Mutating a minibinder against a Pontibacter STAS/SEC14 protein

The target is a STAS/SEC14 domain-containing protein from Pontibacter, possibly a single domain of it. Its binding site spans several helices and neighbouring loops, mixing hydrophobic and polar side chains.

Target sequence: MILYSDHIIRLEYDPACDLLLTSLTVAREYDVKEVRSAFLSIITHVNEYNITSLLLDFTRNTLDLQAGEYKVTVAQLTVGLLQTSLRKVARVSTADPIREEKIASMLQDIQTAVPLPIQVKMFPTKEAALQWLLGA

The 73-residue starting minibinder: SIEEFFNDDSPVEILKIKIKVRKSLVEKLKSLVKKLKAQGGKDPKLIEKLTRTIIALQAMVKIYRELIKEANQ

Predicted structure:
Amino acid sequence: MILYSDHIIRLEYDPACDLLLTSLTVAREYDVKEVRSAFLSIITHVNEYNITSLLLDFTRNTLDLQAGEYKVTVAQLTVGLLQTSLRKVARVSTADPIREEKIASMLQDIQTAVPLPIQVKMFPTKEAALQWLLGA
Amino acid sequence: SIEEFFNDDSPVEILKIKIKVRKSLVEKLKSLVKKLKAQGGKDPKLIEKLTRTIIALQAMVKIYRELIKEANQ
């Protein structure tokens, strides 16, 4: 069922497997303020519905943010999710290998600096991400 | 609130205070977790919640340090 939808983000909840599916509503460039707004909405709904599994599909964002700005914003998401019951995050990868290398390096830096009690994995498709979230 | 954290545009001196407060809270929470584990770890959900809070506070401190670096450019 759809919990929330606006011009930036769509949040779908599957209560049978305690899963929140998140996707950007339009394929365009999203600036850092818009990404923060989406992340705040995700954290709020993960907390309100005691979500344990999260699918992040931000593949519709065509903007390649500078690593510093994006790193702070992703770290802020991590802080918010740590204060919830979340156990798993599956992120759908883009087809851009340069962007994906930047994101993988950033995630590795965060996981090295702080031992996270949340499993985070990258998947080339939404279907593979769902299979991992449902199969575990 | 998490919204205030996401949109924090405090001046450097306020960010330094937020770091000190959070570092102090981390030490208090670490002491509490240690005490709870010494009592046999009877409430594992509380121990996990406190541990997640400690990790989040440490990450906040790192973010505030990055914001101070940006303000000093």
């Amino acid at each position: 069922m759809i919990l929330y939808s606006d011009h930036i983000i769509r949040l779908e909840y599957d209560p049978a497997c305690d899963l929140l599916l998140t996707s950007l509503t339009v394929a365009r460039e999203y600036d850092v303020k818009e990404v923060r707004s989406a992340f705040l909405s995700i954290i709020t709904h993960v907390n309100e519905y005691n979500i344990t599994s999260l699918l992040l599909d931000f593949t519709r964002n065509t903007l390649d943010l500078q690593a510093g700005e994006y790193k702070v914003t992703v770290a802020q998401l991590t802080v918010g999710l740590l204060q919830t019951s979340l156990r798993k995050v599956a992120r759908v990868s883009t087809a851009d290998p340069i962007r994906e290398e930047k994101i993988a390096s950033m995630l590795q830096d965060i996981q090295t600096a702080v031992p996270l009690p949340i499993q985070v994995k990258m998947f080339p498709t939404k279907e593979a991400a769902l299979q991992w979230l449902l199969g575990a | 609130s998490i919204e205030e954290f996401f949109n924090d545009d405090s001046p450097v001196e306020i960010l330094k205070i937020k770091i000190k407060v959070r570092k102090s809270l981390v030490e208090k929470l670490k002491s509490l977790v240690k005490k709870l584990k010494a009592q046999g770890g009877k409430d594992p959900k509380l121990i996990e919640k406190l541990t997640r809070t400690i990790i989040a506070l440490q990450a906040m401190v790192k973010i505030y340090r990055e914001l101070i670096k940006e303000a000093n450019q």

All structures and binding effects here are model predictions, so experiments might show something different. Each mutant is made from and compared with the baseline, the best design so far.

1. Does F6->Y/N7->Q/M60->Q make the binder stick better? Result: No, predicted binding is far worse. In the baseline, F6 on binder helix 1 nestles among target R36, F39, L40, I43 and Q76, while M60 on helix 3 meets target V79 and N7 has no steady partner. The mutant cannot be placed reliably. Adding polar groups at two largely hydrophobic contacts is a plausible cause.

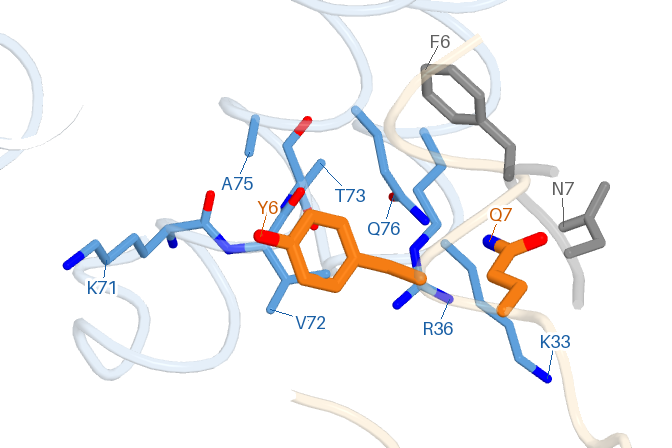
F6->Y/N7->Q overlaid on the baseline pose near target R36 and Q76, with old side chains gray, new ones orange and target residues blue. The close-ups each come from a single predicted structure, whose polar contacts are dashed; the text counts only contacts that most of the models share.

2. Is I2->M/R52->S/E66->S a favourable change? Result: No, it is predicted to be unfavourable. Binder R52, on helix 3, hydrogen bonds to the backbone of target L82, T84 and L86, which serine is probably too short to reach. Binder I2 rests on target L40 and G80, and E66 grazes target V72. The mutant's pose is uncertain, and any of the mutations could contribute.

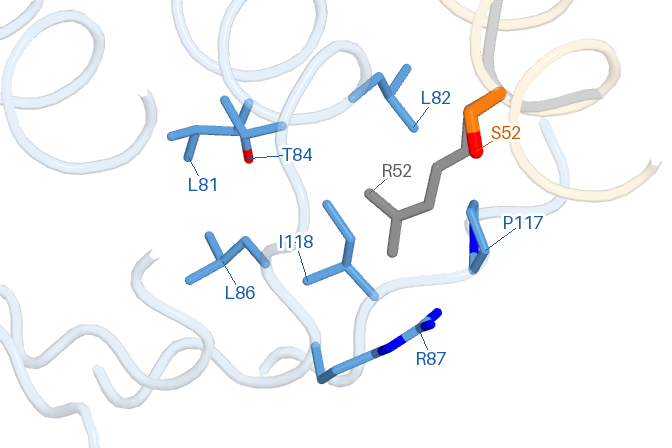
R52->S overlaid on the baseline pose near target L82, T84 and L86.

3. Should A59->V be avoided? Result: No, it boosts predicted binding. Alanine on binder helix 3 hardly reaches target V79, whereas valine sits against both A75 and V79. Its extra methyl groups appear to fill a hydrophobic gap. This mutant becomes the baseline.

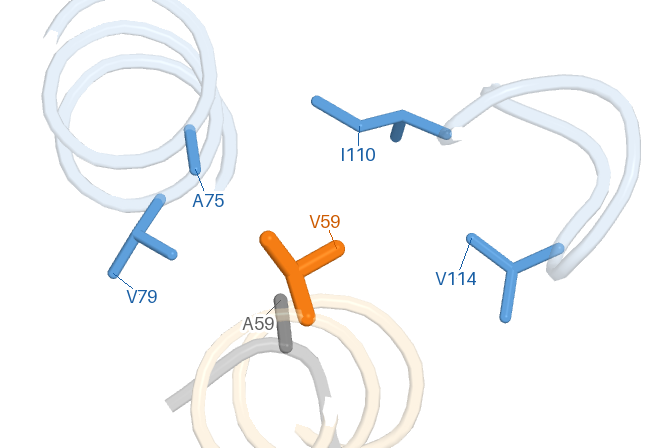
A59->V beside target A75 and V79.

4. Will E3->R/F6->V/E66->R bind worse? Result: Yes, far worse in the model. Binder position 3 loses target L40, and V6 only brushes target Q76, leaving the ring's pocket empty. On helix 3, E66's salt bridge with target K71 gives way to neighbouring positive charges. Lost packing and repulsion may both matter.

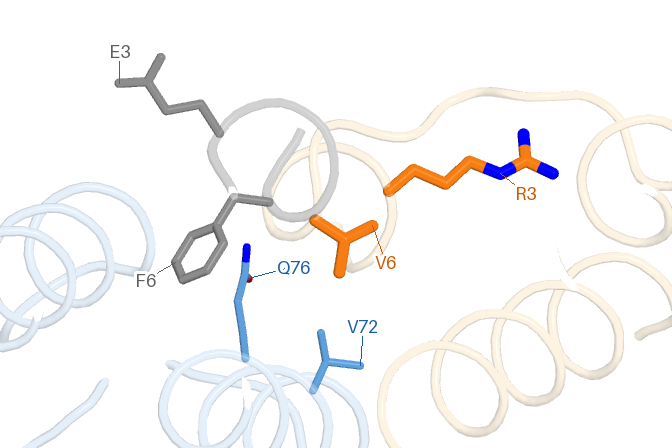
E3->R/F6->V near target V72 and Q76, with the old binder overlaid on the new pose.

5. How does E70->I bind compared with the baseline? Result: It is predicted to bind much more tightly. Glutamate near the end of binder helix 3 has no lasting contact, but isoleucine lies against target G68 and E69. Glycine leaves the helix surface exposed, which may suit a nonpolar neighbour. The mutation is carried forward.

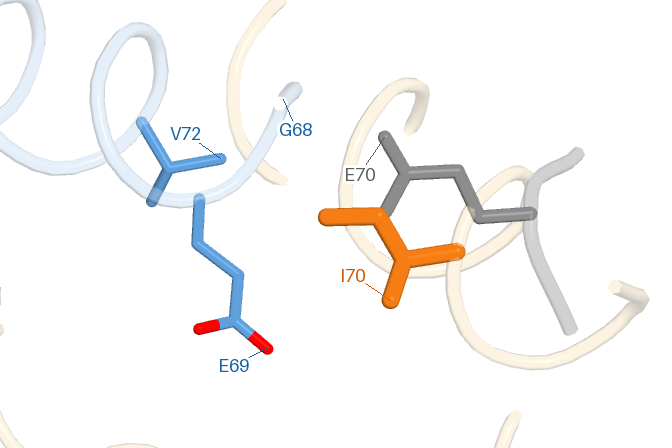
E70->I beside target G68, E69 and V72.

6. Does I55->Y improve binding? Result: No, modelled binding is far worse. Isoleucine on binder helix 3 touches target L82, V114, L116 and P117. Tyrosine keeps these and adds T112 and P115, so the local contacts do not explain the drop. Elsewhere, binder F5 loses its backbone hydrogen bond to target Q76 and binder V59 loses target I110, suggesting that the ring shifts the fit.

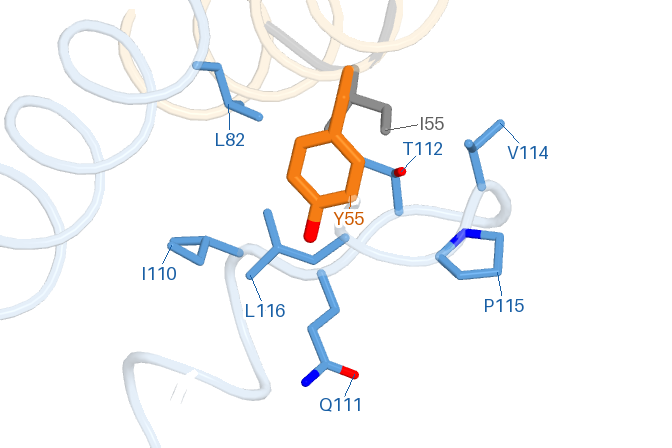
I55->Y among target L82, T112, V114 and P115.

7. Is F5->L favourable for binding? Result: It is predicted to be neutral. Leucine on binder helix 1 preserves the packing against target Q76 and V79 and the backbone hydrogen bond to Q76. An aromatic ring seems unnecessary here, though the baseline keeps F5.

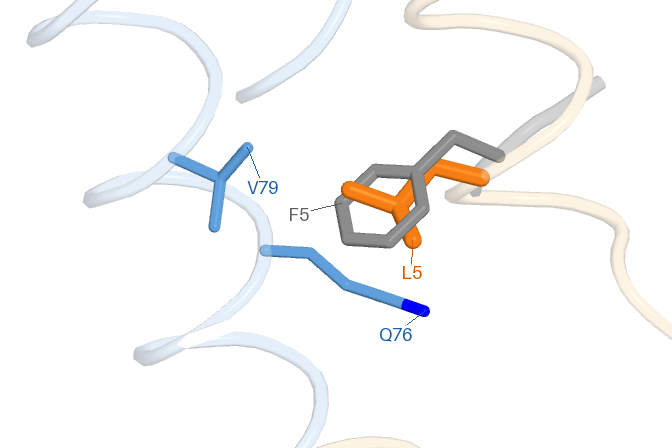
F5->L beside target Q76 and V79.

8. Should F6->V/N7->Y/Q58->M be avoided? Result: Yes, predicted binding drops sharply. Binder V6 retains target R36 and Q76 but misses the hydrophobic F39, L40 and I43. Binder Y7 only skims the surface, and position 58 on helix 3 trades target T112 for V114. The underfilled pocket is a likely cause, although it is not tested alone.

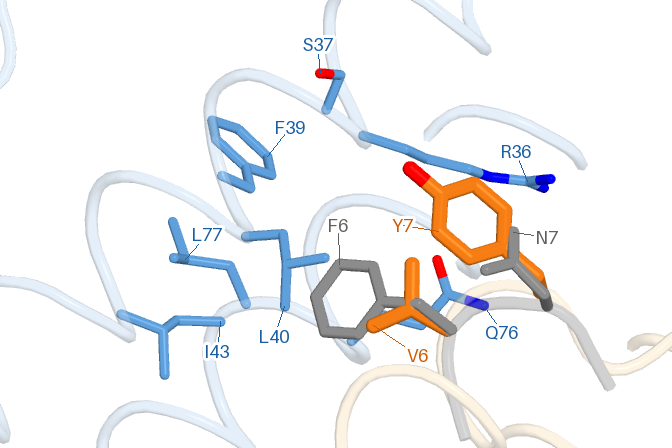
F6->V/N7->Y near target R36, F39, L40 and I43.

9. Is I63->V going to bind worse? Result: Yes, it is computed to be far worse. Isoleucine on binder helix 3 presses against target A75 and Q76, while the mutant has no dependable pose. Valine is just one carbon smaller, so this spot may demand a close fit.

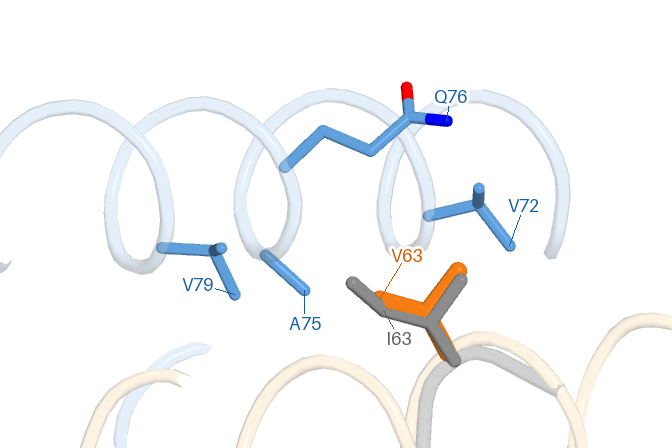
I63->V overlaid on the baseline pose near target A75 and Q76.

10. How does R52->G/E66->Q/L67->I compare with the baseline? Result: It is expected to bind much more weakly. Glycine cannot reproduce binder R52's bonds to the target backbone and may destabilise helix 3. Glutamine lacks the charge that pairs with target K71, and isoleucine reshapes the side chain facing target V72. Without a reliable pose, these remain possible explanations.

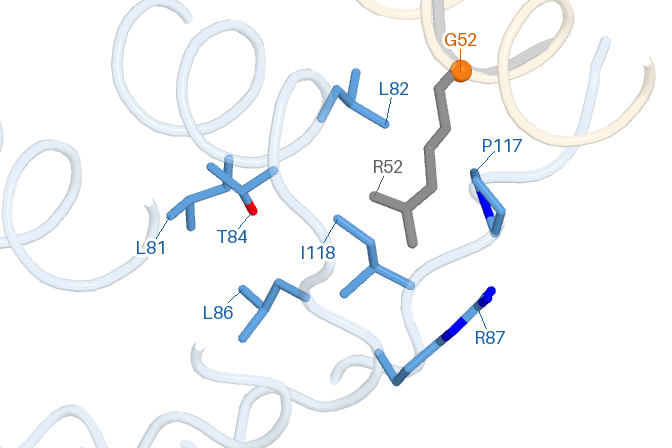
R52->G overlaid on the baseline pose near target L82, T84 and L86.

11. Does I55->Y/K62->F/I70->M make the binder stick better? Result: Yes, predicted binding improves. On binder helix 3, K62 touches target I110 and hydrogen bonds to the backbone of D109 and Q111. F62 instead lies among target K71, A75, D109, I110 and A113. Binder Y55 meets target L82, V114, P115 and P117, and M70 keeps the contacts with target G68 and E69. Since I55->Y alone was harmful, the packing of F62 may be compensating, but its share is not isolated. All three mutations enter the baseline.

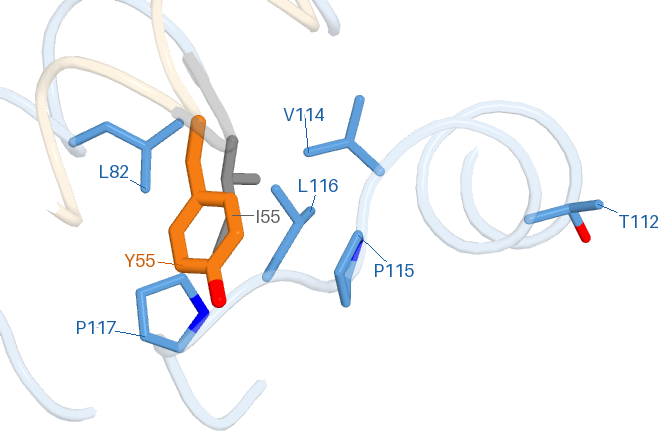
I55->Y among target L82, V114, P115 and P117.

12. Is Y55->F a favourable change? Result: It is neither favourable nor harmful in the model. Both rings contact target L82, V114, P115 and P117, so the hydroxyl appears to add little. The binder keeps Y55.

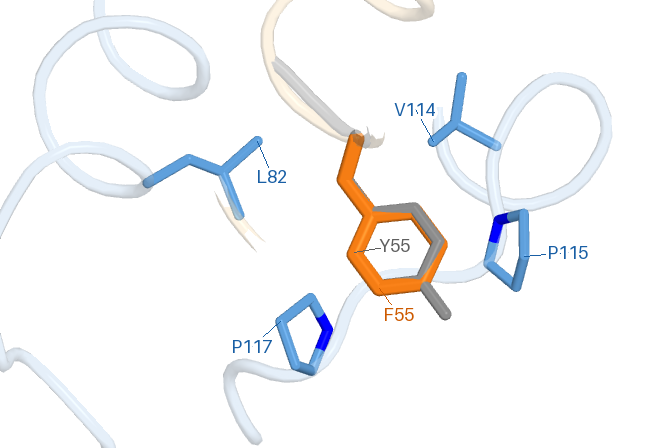
Y55->F beside target L82, V114, P115 and P117.

13. Should R52->Q be avoided? Result: Yes, computed binding drops. Glutamine merely grazes target L82 and T84, losing arginine's hydrogen bonds to the backbone there and at L86. Arginine's long reach to those carbonyls apparently outweighs any repulsion from nearby target R87.

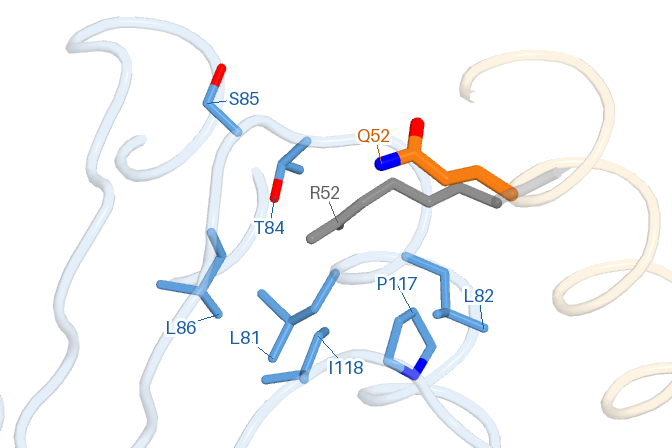
R52->Q near target L82, T84 and L86.

14. Will E3->Y bind worse? Result: No, it is predicted to bind about equally. Glutamate on binder helix 1 leans on target L40, and tyrosine makes only glancing contact with it. This suggests a tolerant position at the rim. E3 stays.

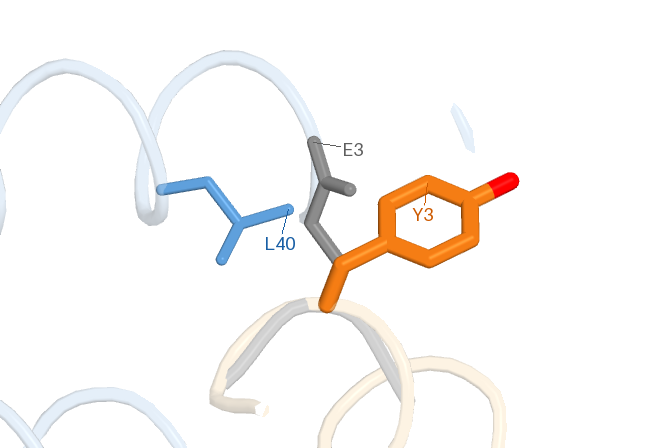
E3->Y beside target L40.

15. How does F6->V/F62->H/M70->A bind relative to the baseline? Result: Much more weakly, the model predicts. Binder V6 again misses target F39, L40 and I43. Binder H62 hydrogen bonds to target D109 but gives up K71, A75 and I110, and binder A70 has no steady partner. Packing shrinks at three separate places, any of which could matter.

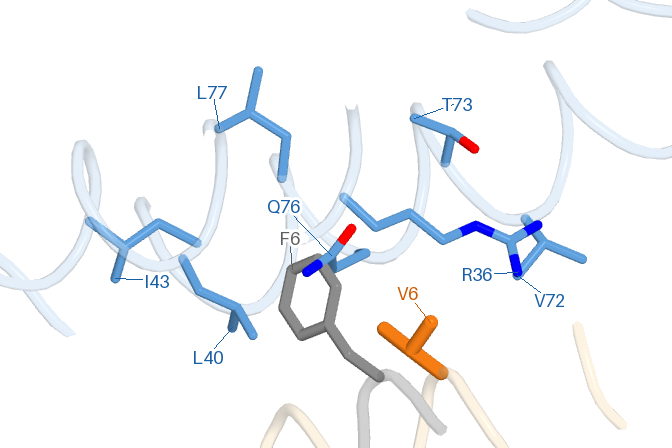
F6->V near target R36, L40, I43 and Q76.

16. Does F62->N strengthen binding? Result: No, predicted binding is far worse. Asparagine only brushes target I110, Q111 and T112, where phenylalanine spanned the helices carrying target A75 and I110. A small polar side chain seems unable to fill that space.

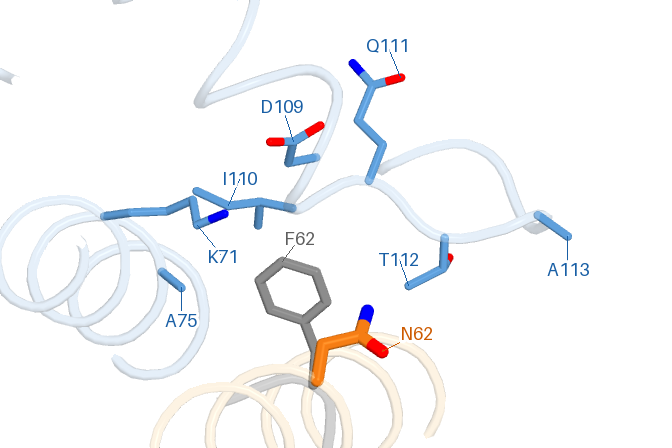
F62->N among target K71, A75, I110 and A113.

17. Is F5->L favourable on the present baseline? Result: It is again predicted to be neutral. Leucine holds the same contacts with target Q76 and V79. Neighbouring binder F6 loses a backbone hydrogen bond to target Q76 at no evident cost, and the baseline is unchanged.

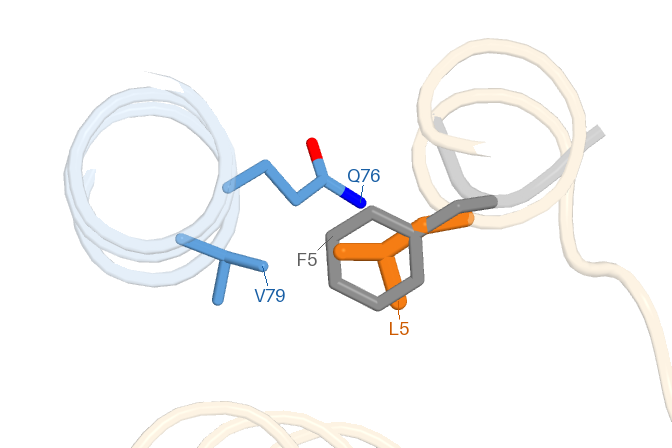
F5->L next to target Q76 and V79.

18. Should F5->L/P44->K/I54->T be avoided? Result: Not necessarily, as modelled binding stays about the same. Binder L5 still meets target Q76 and V79. Positions 44 and 54 on binder helix 3 make no steady target contact before or after, which probably explains their tolerance. None of these mutations is kept.

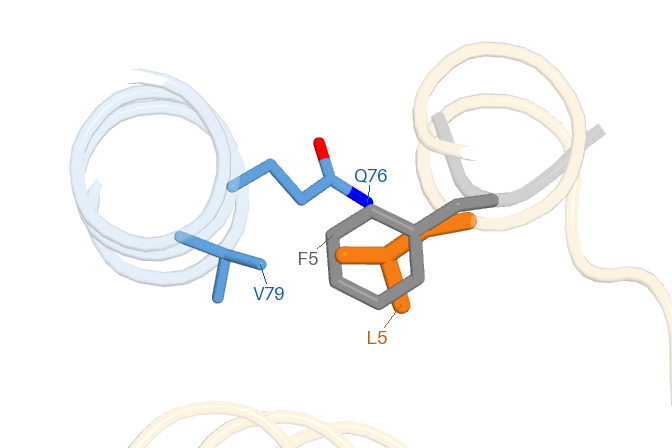
F5->L with target Q76 and V79.

19. Is F62->D going to bind worse? Result: Yes, far worse by prediction. Aspartate loses the ring's broad packing and scarcely touches target D109, itself negatively charged. Because neutral asparagine also fares badly, lost hydrophobic bulk is a likelier common cause than charge alone.

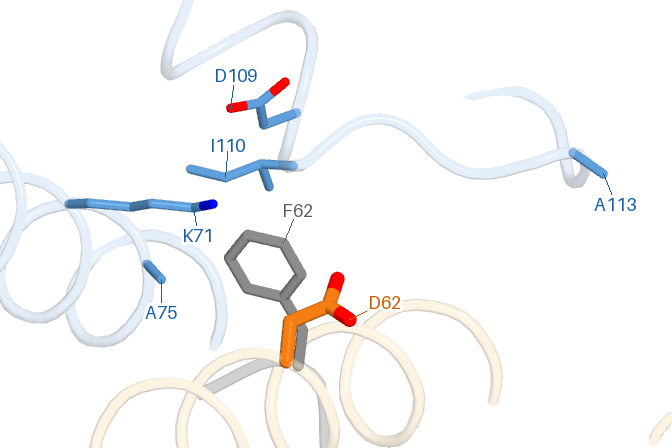
F62->D among target K71, A75, D109, I110 and A113.

The best design overall is mutant 11, which carries I55->Y/A59->V/K62->F/E70->M relative to the start and is predicted to bind far better than it.

Final sequence: SIEEFFNDDSPVEILKIKIKVRKSLVEKLKSLVKKLKAQGGKDPKLIEKLTRTIYALQVMVFIYRELIKMANQ

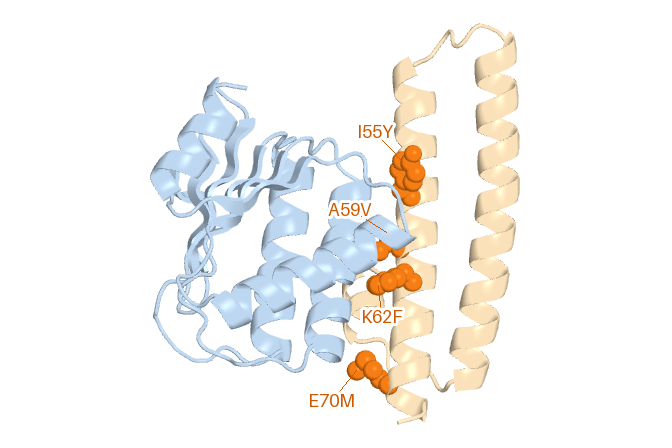
The final complex, with the target pale blue, the binder pale orange and side chains that differ from the start as orange spheres.

The predictions favour closely fitted hydrophobic side chains on binder helices 1 and 3. On helix 3, that means valine at 59 against target A75 and V79, phenylalanine at 62 between target A75 and I110, isoleucine at 63, and isoleucine or methionine at 70 over target G68 and E69. Arginine at 52 supplies a polar anchor to the target backbone. Phenylalanine at binder position 6, in the pocket of target F39, L40 and I43, and glutamate at 66, opposite target K71, also look worth keeping, though that evidence comes only from combined mutations.

Binder position 55 depends on context: tyrosine and phenylalanine do equally well alongside F62 and M70, but tyrosine does much worse than isoleucine without them. Positions 3, 5, 44 and 54 tolerate the substitutions tried. The predictions argue against shortening the side chains at 6, 52 or 63, reversing the charge at 66, or replacing the ring at 62 with a small polar or acidic residue.